# Substitutions in a nanobody designed against a DUF6922 domain-containing protein

Target, a DUF6922 domain-containing protein from Chloroflexota: MDTHLPESAYKYFWDINPAELDVAAHPRYVIERLLEYGDFPELRWLFARFSREEIVGALKRSRTLTLRSANFWSQIFDVSHRQVKCLSKRFQQTQNRIWQR

Starting nanobody, numbered sequentially rather than by an antibody scheme: QVQLQQSGGGLVQAGGSLRLSCAASGRSFSDYVMGWFRQAPGKEREFVGGINSYPAITTYADSVRGRFTISRDDAKATVYLQMNSLKPEDTAVYYCATLPGGGSIYRPNGYFIWGQGTQVTVSS

The two are predicted to dock like this:
Amino acid sequence: MDTHLPESAYKYFWDINPAELDVAAHPRYVIERLLEYGDFPELRWLFARFSREEIVGALKRSRTLTLRSANFWSQIFDVSHRQVKCLSKRFQQTQNRIWQR
Amino acid sequence: QVQLQQSGGGLVQAGGSLRLSCAASGRSFSDYVMGWFRQAPGKEREFVGGINSYPAITTYADSVRGRFTISRDDAKATVYLQMNSLKPEDTAVYYCATLPGGGSIYRPNGYFIWGQGTQVTVSS
């Protein structure tokens, strides 16, 4: 199993040294970042590297995906909005207050 | 709207240890990528290390790797720099700072809010 990001993905990980990231140690972080920012080559790598269960699990628990991305991926994976934290009314209301201030 | 208050510096002999603290006031500390920089007299501010907000991954300059450790405590809104095996060349004013999204963790000009600085002096 790949333990390093593909080099084409490095640009999406500005907050770390992406060449040194251990993908196996931080699967949810990698999945969330590539669901949000990745283009087709990075998404192809993502879907080959992680199981559907791992990707859907990250989608459901994510606190960082935008509403647009969370909604899009929920439709793609046929996941109920009620199961996705970023799409809950309570979570959205909390995020709106934080960013509006 | 966020302010950074630093503490923990001082004078220490070579081989010793110090822990610097950087406490944030204001909102959403858990959302901030935090960097540590240092500036020796007559030199430009240089990257020491950083920690992203999630999942708290640390990055270090080669000169401090293995000797310095960064951690964060979101409950206390504080980031720490544990400095071990200190050398005279580590003498500098140390600064913590916040990085807004999209900027490089390594580059000081991408950082928005800076702490006041903490002097660390390592005697031989």

All structures and effects on binding are computed estimates and have not been tested experimentally.

## 1. Pro100Arg

Pro100, in the binder's CDR3, had no stable contact with the target. The Pro100Arg variant was predicted to bind more tightly than the starting design and became the parent. Arg100 made no stable contact either, although binder Ile105 gained packing against target Ile16. Removing the proline's backbone constraint may have let CDR3 settle differently.

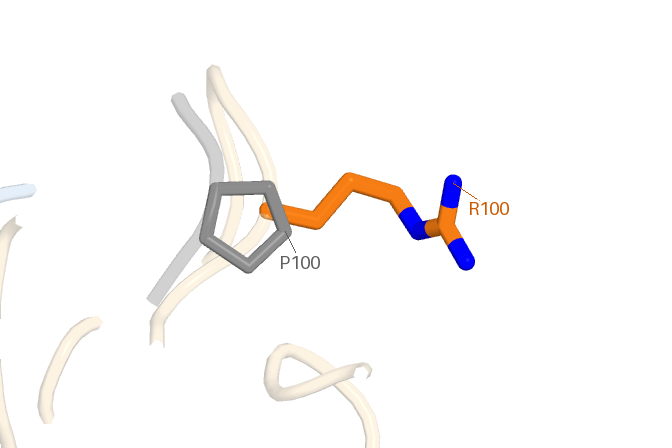
Pro100Arg, with no target residue near enough to draw; close-ups show the old side chain in gray, the new one in orange and target residues in blue. Each close-up shows one of several predicted models, with close polar atoms joined by dashes; only those that persist from model to model count as bonds in the text.

## 2. Ile57Thr

Ile57, in CDR2, lay against target Ile16, His26 and Tyr29. Ile57Thr greatly weakened predicted binding and was rejected. The variant could not be placed reliably on the target. Threonine keeps isoleucine's branching but is shorter and polar, so it probably filled this largely nonpolar site poorly.

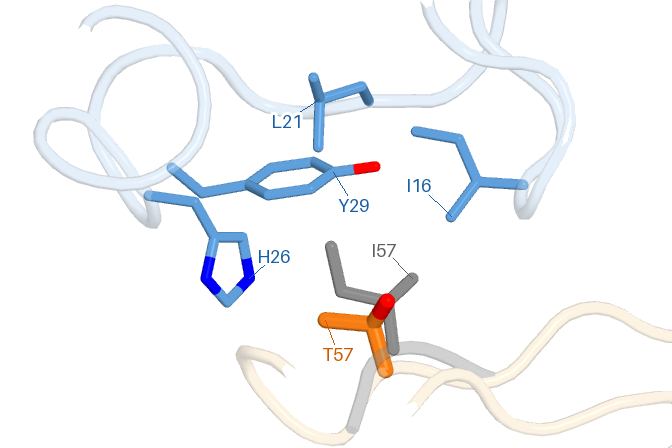
Ile57Thr, overlaid on the parent's pose, with target Ile16, Leu21, His26 and Tyr29.

## 3. Tyr54Arg

Tyr54, also in CDR2, rested against target Tyr29 and hydrogen-bonded to target Arg28. Tyr54Arg left the nanobody a much weaker predicted binder and was discarded. No dependable binding mode emerged. The likely costs were the loss of the aromatic ring beside Tyr29 and the placement of a positive charge near Arg28.

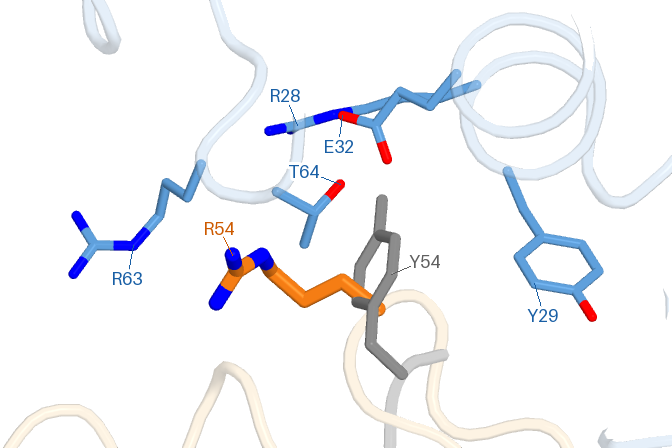
Tyr54Arg with target Arg28, Tyr29, Glu32, Arg63 and Thr64.

## 4. Asp31Glu

Asp31, in CDR1, had no persistent contact with the target. With Asp31Glu, the modeled complex remained about as stable as before, and the parent was retained. Glu31 only grazed target Ile98, suggesting that a longer side chain of the same charge had little to gain at this peripheral position.

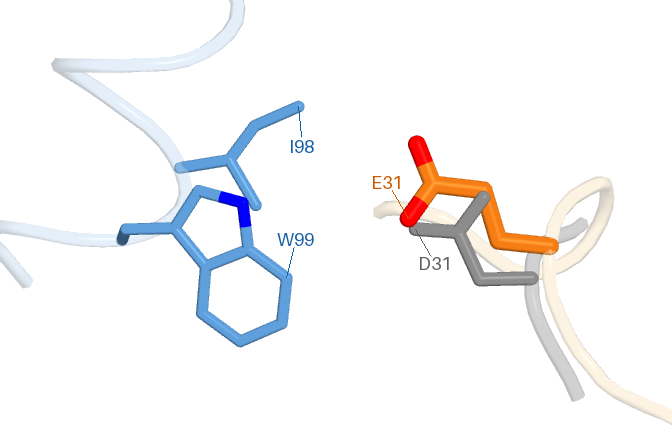
Asp31Glu with target Ile98 and Trp99.

## 5. Ile105Thr

Ile105, in CDR3, formed a backbone-to-backbone hydrogen bond with target Trp14 and sat against target Asp15 and Ile16. The Ile105Thr variant was expected to bind far less tightly than the parent and was dropped. Thr105 lost the hydrogen bond and made only marginal contact with the three residues; new packing between binder Tyr54 and target Thr64 did not compensate. The isoleucine side chain probably held the backbone in position to pair with the target loop.

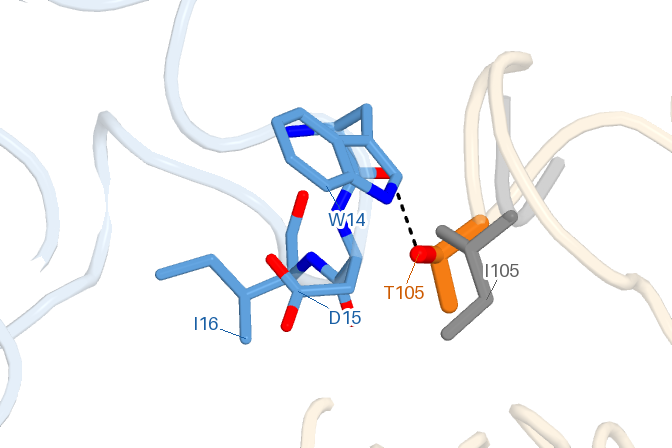
Ile105Thr with target Trp14, Asp15 and Ile16.

## 6. Thr59Phe

Thr59, in CDR2, lightly contacted target Ile16 and Asn17. Thr59Phe sharply reduced predicted binding and was not kept. The position of this variant on the target was uncertain. Threonine's slight contact apparently did not mean spare room, and a phenyl ring may have crowded the target loop.

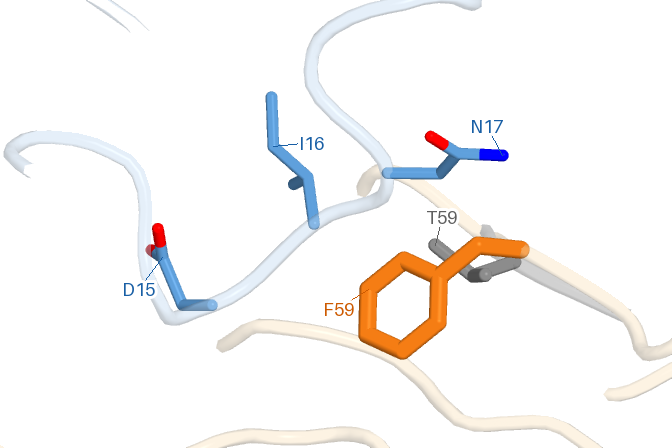
Thr59Phe with target Asp15, Ile16 and Asn17.

## 7. Asp31Gly/Tyr54Asp/Gly102Met/Gly103Trp

In the parent, Asp31 had no stable target contact, Tyr54 engaged target Arg28 and Tyr29, and the CDR3 residues Gly102 and Gly103 brushed target Trp14. The four substitutions made the nanobody a far weaker predicted binder and were rejected. No reliable complex was obtained. Losing the Tyr54 ring and adding bulk to a flexible, glycine-rich loop were both plausible causes, but their effects could not be separated.

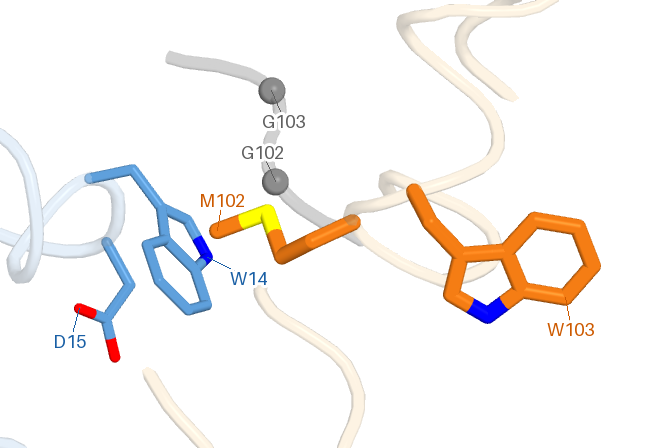
Gly102Met and Gly103Trp, overlaid on the parent's pose, with target Trp14 and Asp15.

## 8. Tyr54Lys/Ile57Leu/Thr59Asp/Gly103Ile

This design replaced Tyr54 and Ile57, which both lay against target Tyr29, together with Thr59 and Gly103, which lightly touched the target's Trp14–Asn17 loop. Owing to these substitutions, the modeled complex weakened greatly, and the parent stood. The variant had no well-defined placement. Disturbing two neighbors of Tyr29 at once may have been costly, although no single substitution could be blamed.

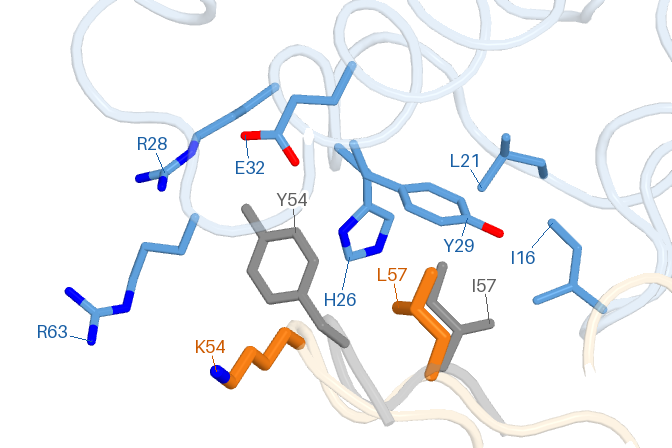
Tyr54Lys and Ile57Leu, overlaid on the parent's pose, with target Ile16, Leu21, His26, Arg28, Tyr29, Glu32 and Arg63.

## 9. Tyr54Leu

Here Tyr54, with its contacts to target Arg28 and Tyr29, was exchanged for an aliphatic residue. The Tyr54Leu variant was predicted to bind less tightly than the parent and was set aside. Leu54 scarcely reached Tyr29, and the hydrogen bond was gone. The loss was smaller than with arginine, suggesting that hydrophobicity replaced part of tyrosine's contribution but not its reach, flat ring or hydroxyl.

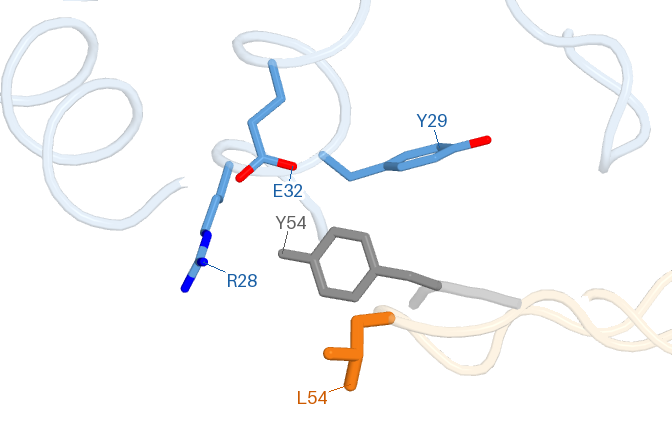
Tyr54Leu with target Arg28, Tyr29 and Glu32.

## 10. Val33Thr

Val33, in CDR1, packed against target Asp15. Val33Thr strengthened predicted binding, and this design became the parent. Thr33 touched Asp15 only lightly, while binder Leu99 gained packing against it. A hydroxyl may suit the neighborhood of a carboxylate better than a methyl group does, although no hydrogen bond from Thr33 was seen.

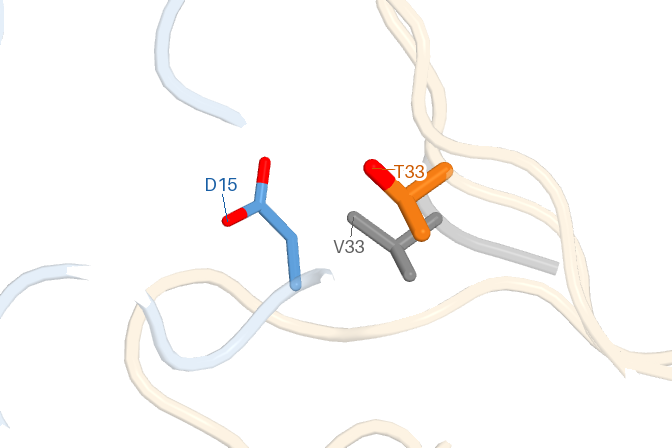
Val33Thr with target Asp15.

## 11. Tyr54Ser/Pro55Met/Ile57His/Gly101Trp

Tyr54, Pro55 and Ile57 all lay against target Tyr29, with Pro55 and Ile57 also meeting target His26 and Ile57 meeting target Ile16. Gly101, in CDR3, skimmed target Trp14, Gln100 and Arg101. The combination left the nanobody a much weaker predicted binder and was discarded. It could not be positioned with confidence. Replacing three CDR2 contact residues probably dismantled the surface fitted around Tyr29, though a contribution from Gly101Trp could not be excluded.

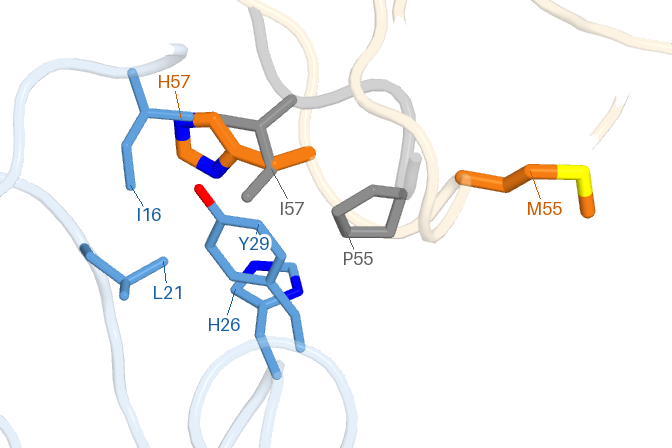
Pro55Met and Ile57His with target Ile16, Leu21, His26 and Tyr29.

## 12. Gly101Arg

Binder Gly101, in slight contact with target Trp14, Gln100 and Arg101, was next replaced alone. With Gly101Arg, the computed stability of the complex stayed about the same, and the substitution was not adopted. The new arginine lay against target Trp14 and Gln100 and hydrogen-bonded to target Tyr37. These gains may have been offset by the cost of ordering a long side chain near the target's own Arg101.

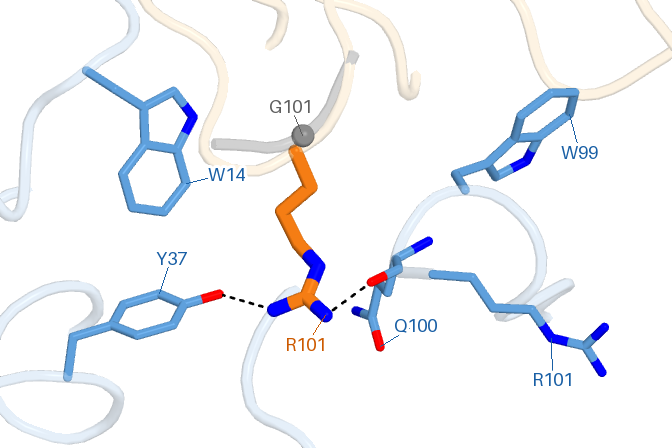
Gly101Arg with target Trp14, Tyr37, Trp99, Gln100 and Arg101.

## 13. Ser104Arg

Ser104, in CDR3, made only glancing contact with target Trp14. The Ser104Arg variant was expected to bind about as well as the parent, which was retained. Arg104 packed against target Lys11 and Trp14 and hydrogen-bonded to the Lys11 backbone, while binder Tyr54 gained a hydrogen bond to target Glu32. The contacts did not explain the lack of improvement.

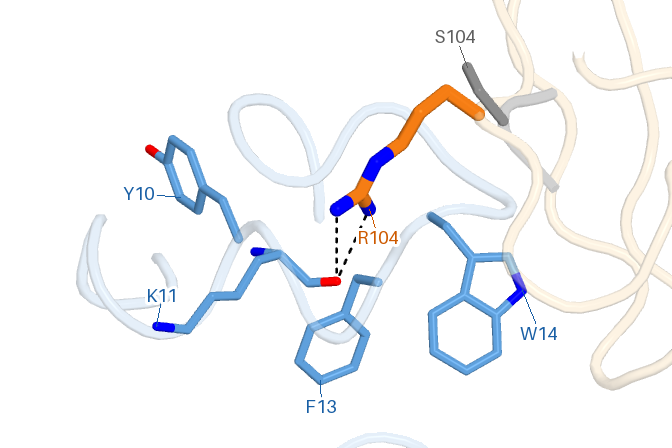
Ser104Arg with target Tyr10, Lys11, Phe13 and Trp14.

## 14. Pro108Val

Pro108, in CDR3, had no lasting contact with the target. Pro108Val left predicted binding essentially unchanged and was not carried into the parent. Val108 likewise stayed clear of the target, and the loop apparently did not depend on this proline.

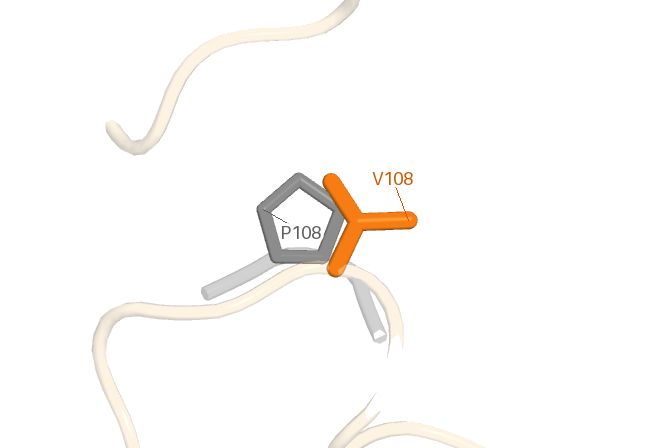
Pro108Val, with no target residue near enough to draw.

## 15. Ala56Gly/Ser104Arg/Tyr106Trp/Pro108Val

Ala56, in CDR2, and Pro108 had no stable target contacts. In CDR3, Ser104 grazed target Trp14 and Tyr106 hydrogen-bonded to target Asn17. Together, the substitutions made the nanobody a stronger predicted binder, and all four entered the new parent.

Trp106 traded the hydrogen bond for packing against target Asn17 and Pro18, while Arg104 lay against Trp14 and hydrogen-bonded to the backbone of target Phe13. Gly56 and Val108 made no stable contact. Binder Tyr54 gained a hydrogen bond to target Glu32, and binder Asn52 lost its contacts with target Ile16 and Tyr29. Because Ser104Arg and Pro108Val had each been neutral alone, the gain may have come from the broader ring at 106, added backbone freedom at 56, or the combination.

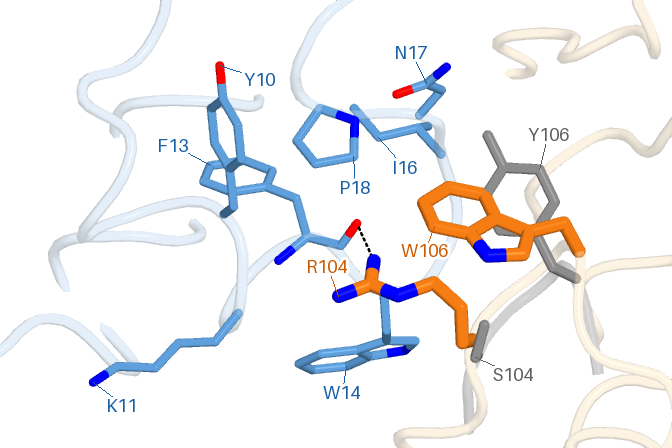
Ser104Arg and Tyr106Trp with target Tyr10, Lys11, Phe13, Trp14, Ile16, Asn17 and Pro18.

## 16. Asn52Val

Asn52, in CDR2, sat against target Asp15 and hydrogen-bonded to it. Owing to Asn52Val, the modeled complex weakened severely, and the parent was kept. No trustworthy binding mode was found. Valine has no side-chain hydrogen-bond donor and probably left Asp15 enclosed without an important polar partner.

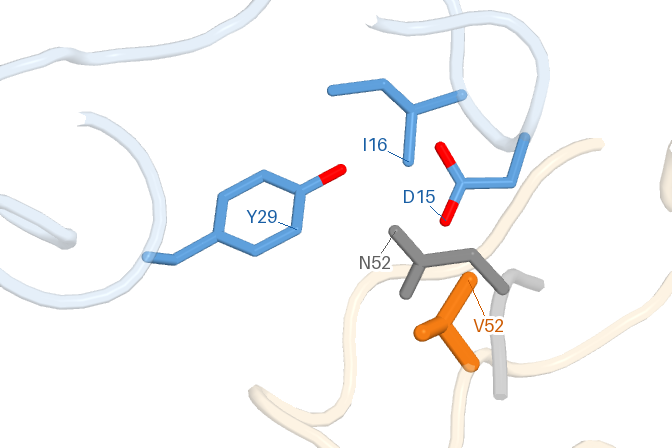
Asn52Val with target Asp15, Ile16 and Tyr29.

## Best design and interface requirements

Design 15 was the best overall, carrying Val33Thr/Ala56Gly/Pro100Arg/Ser104Arg/Tyr106Trp/Pro108Val. It was predicted to bind far better than the starting nanobody, and its interface was modeled with confidence.

Final sequence: QVQLQQSGGGLVQAGGSLRLSCAASGRSFSDYTMGWFRQAPGKEREFVGGINSYPGITTYADSVRGRFTISRDDAKATVYLQMNSLKPEDTAVYYCATLRGGGRIWRVNGYFIWGQGTQVTVSS

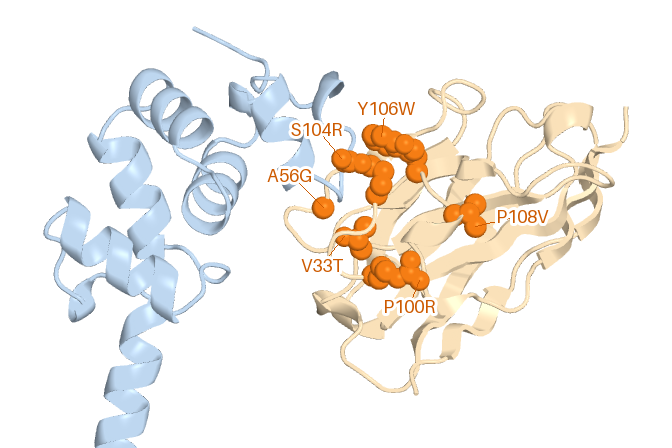
The final complex, with the target in pale blue, the binder in pale orange and side chains that differ from the start as orange spheres.

The predictions favored a binder that gripped two adjoining parts of the target. Around target His26 and the helical Tyr29, they favored ring-shaped and nonpolar side chains in CDR2: tyrosine at 54, which also reached target Glu32 and Thr64, and isoleucine at 57. Pro55 completed this surface but was never varied alone.

Along the target loop from Phe13 to Asn17, they favored a hydrogen-bonding asparagine at binder position 52 and threonine over valine at 33, both against Asp15 in the final model, as was binder Leu99. Position 105 called for a hydrophobic isoleucine, with its backbone paired to target Trp14, and position 59 for a small residue such as threonine, which ultimately hydrogen-bonded to the backbone of target Asn17. Binder Arg104 and Trp106 extended this contact, though their benefit appeared only in a combined design. Framework Arg65 formed a salt bridge with target Glu20 but was not varied. Away from the interface, arginine was preferred to proline at binder position 100.

The predictions argued against replacing Tyr54 with a nonaromatic residue, making Ile57 or Ile105 smaller and polar, placing a bulky ring at 59, or removing the polar group at 52. Extra contacts from a lone arginine at 101 or 104 brought no predicted gain.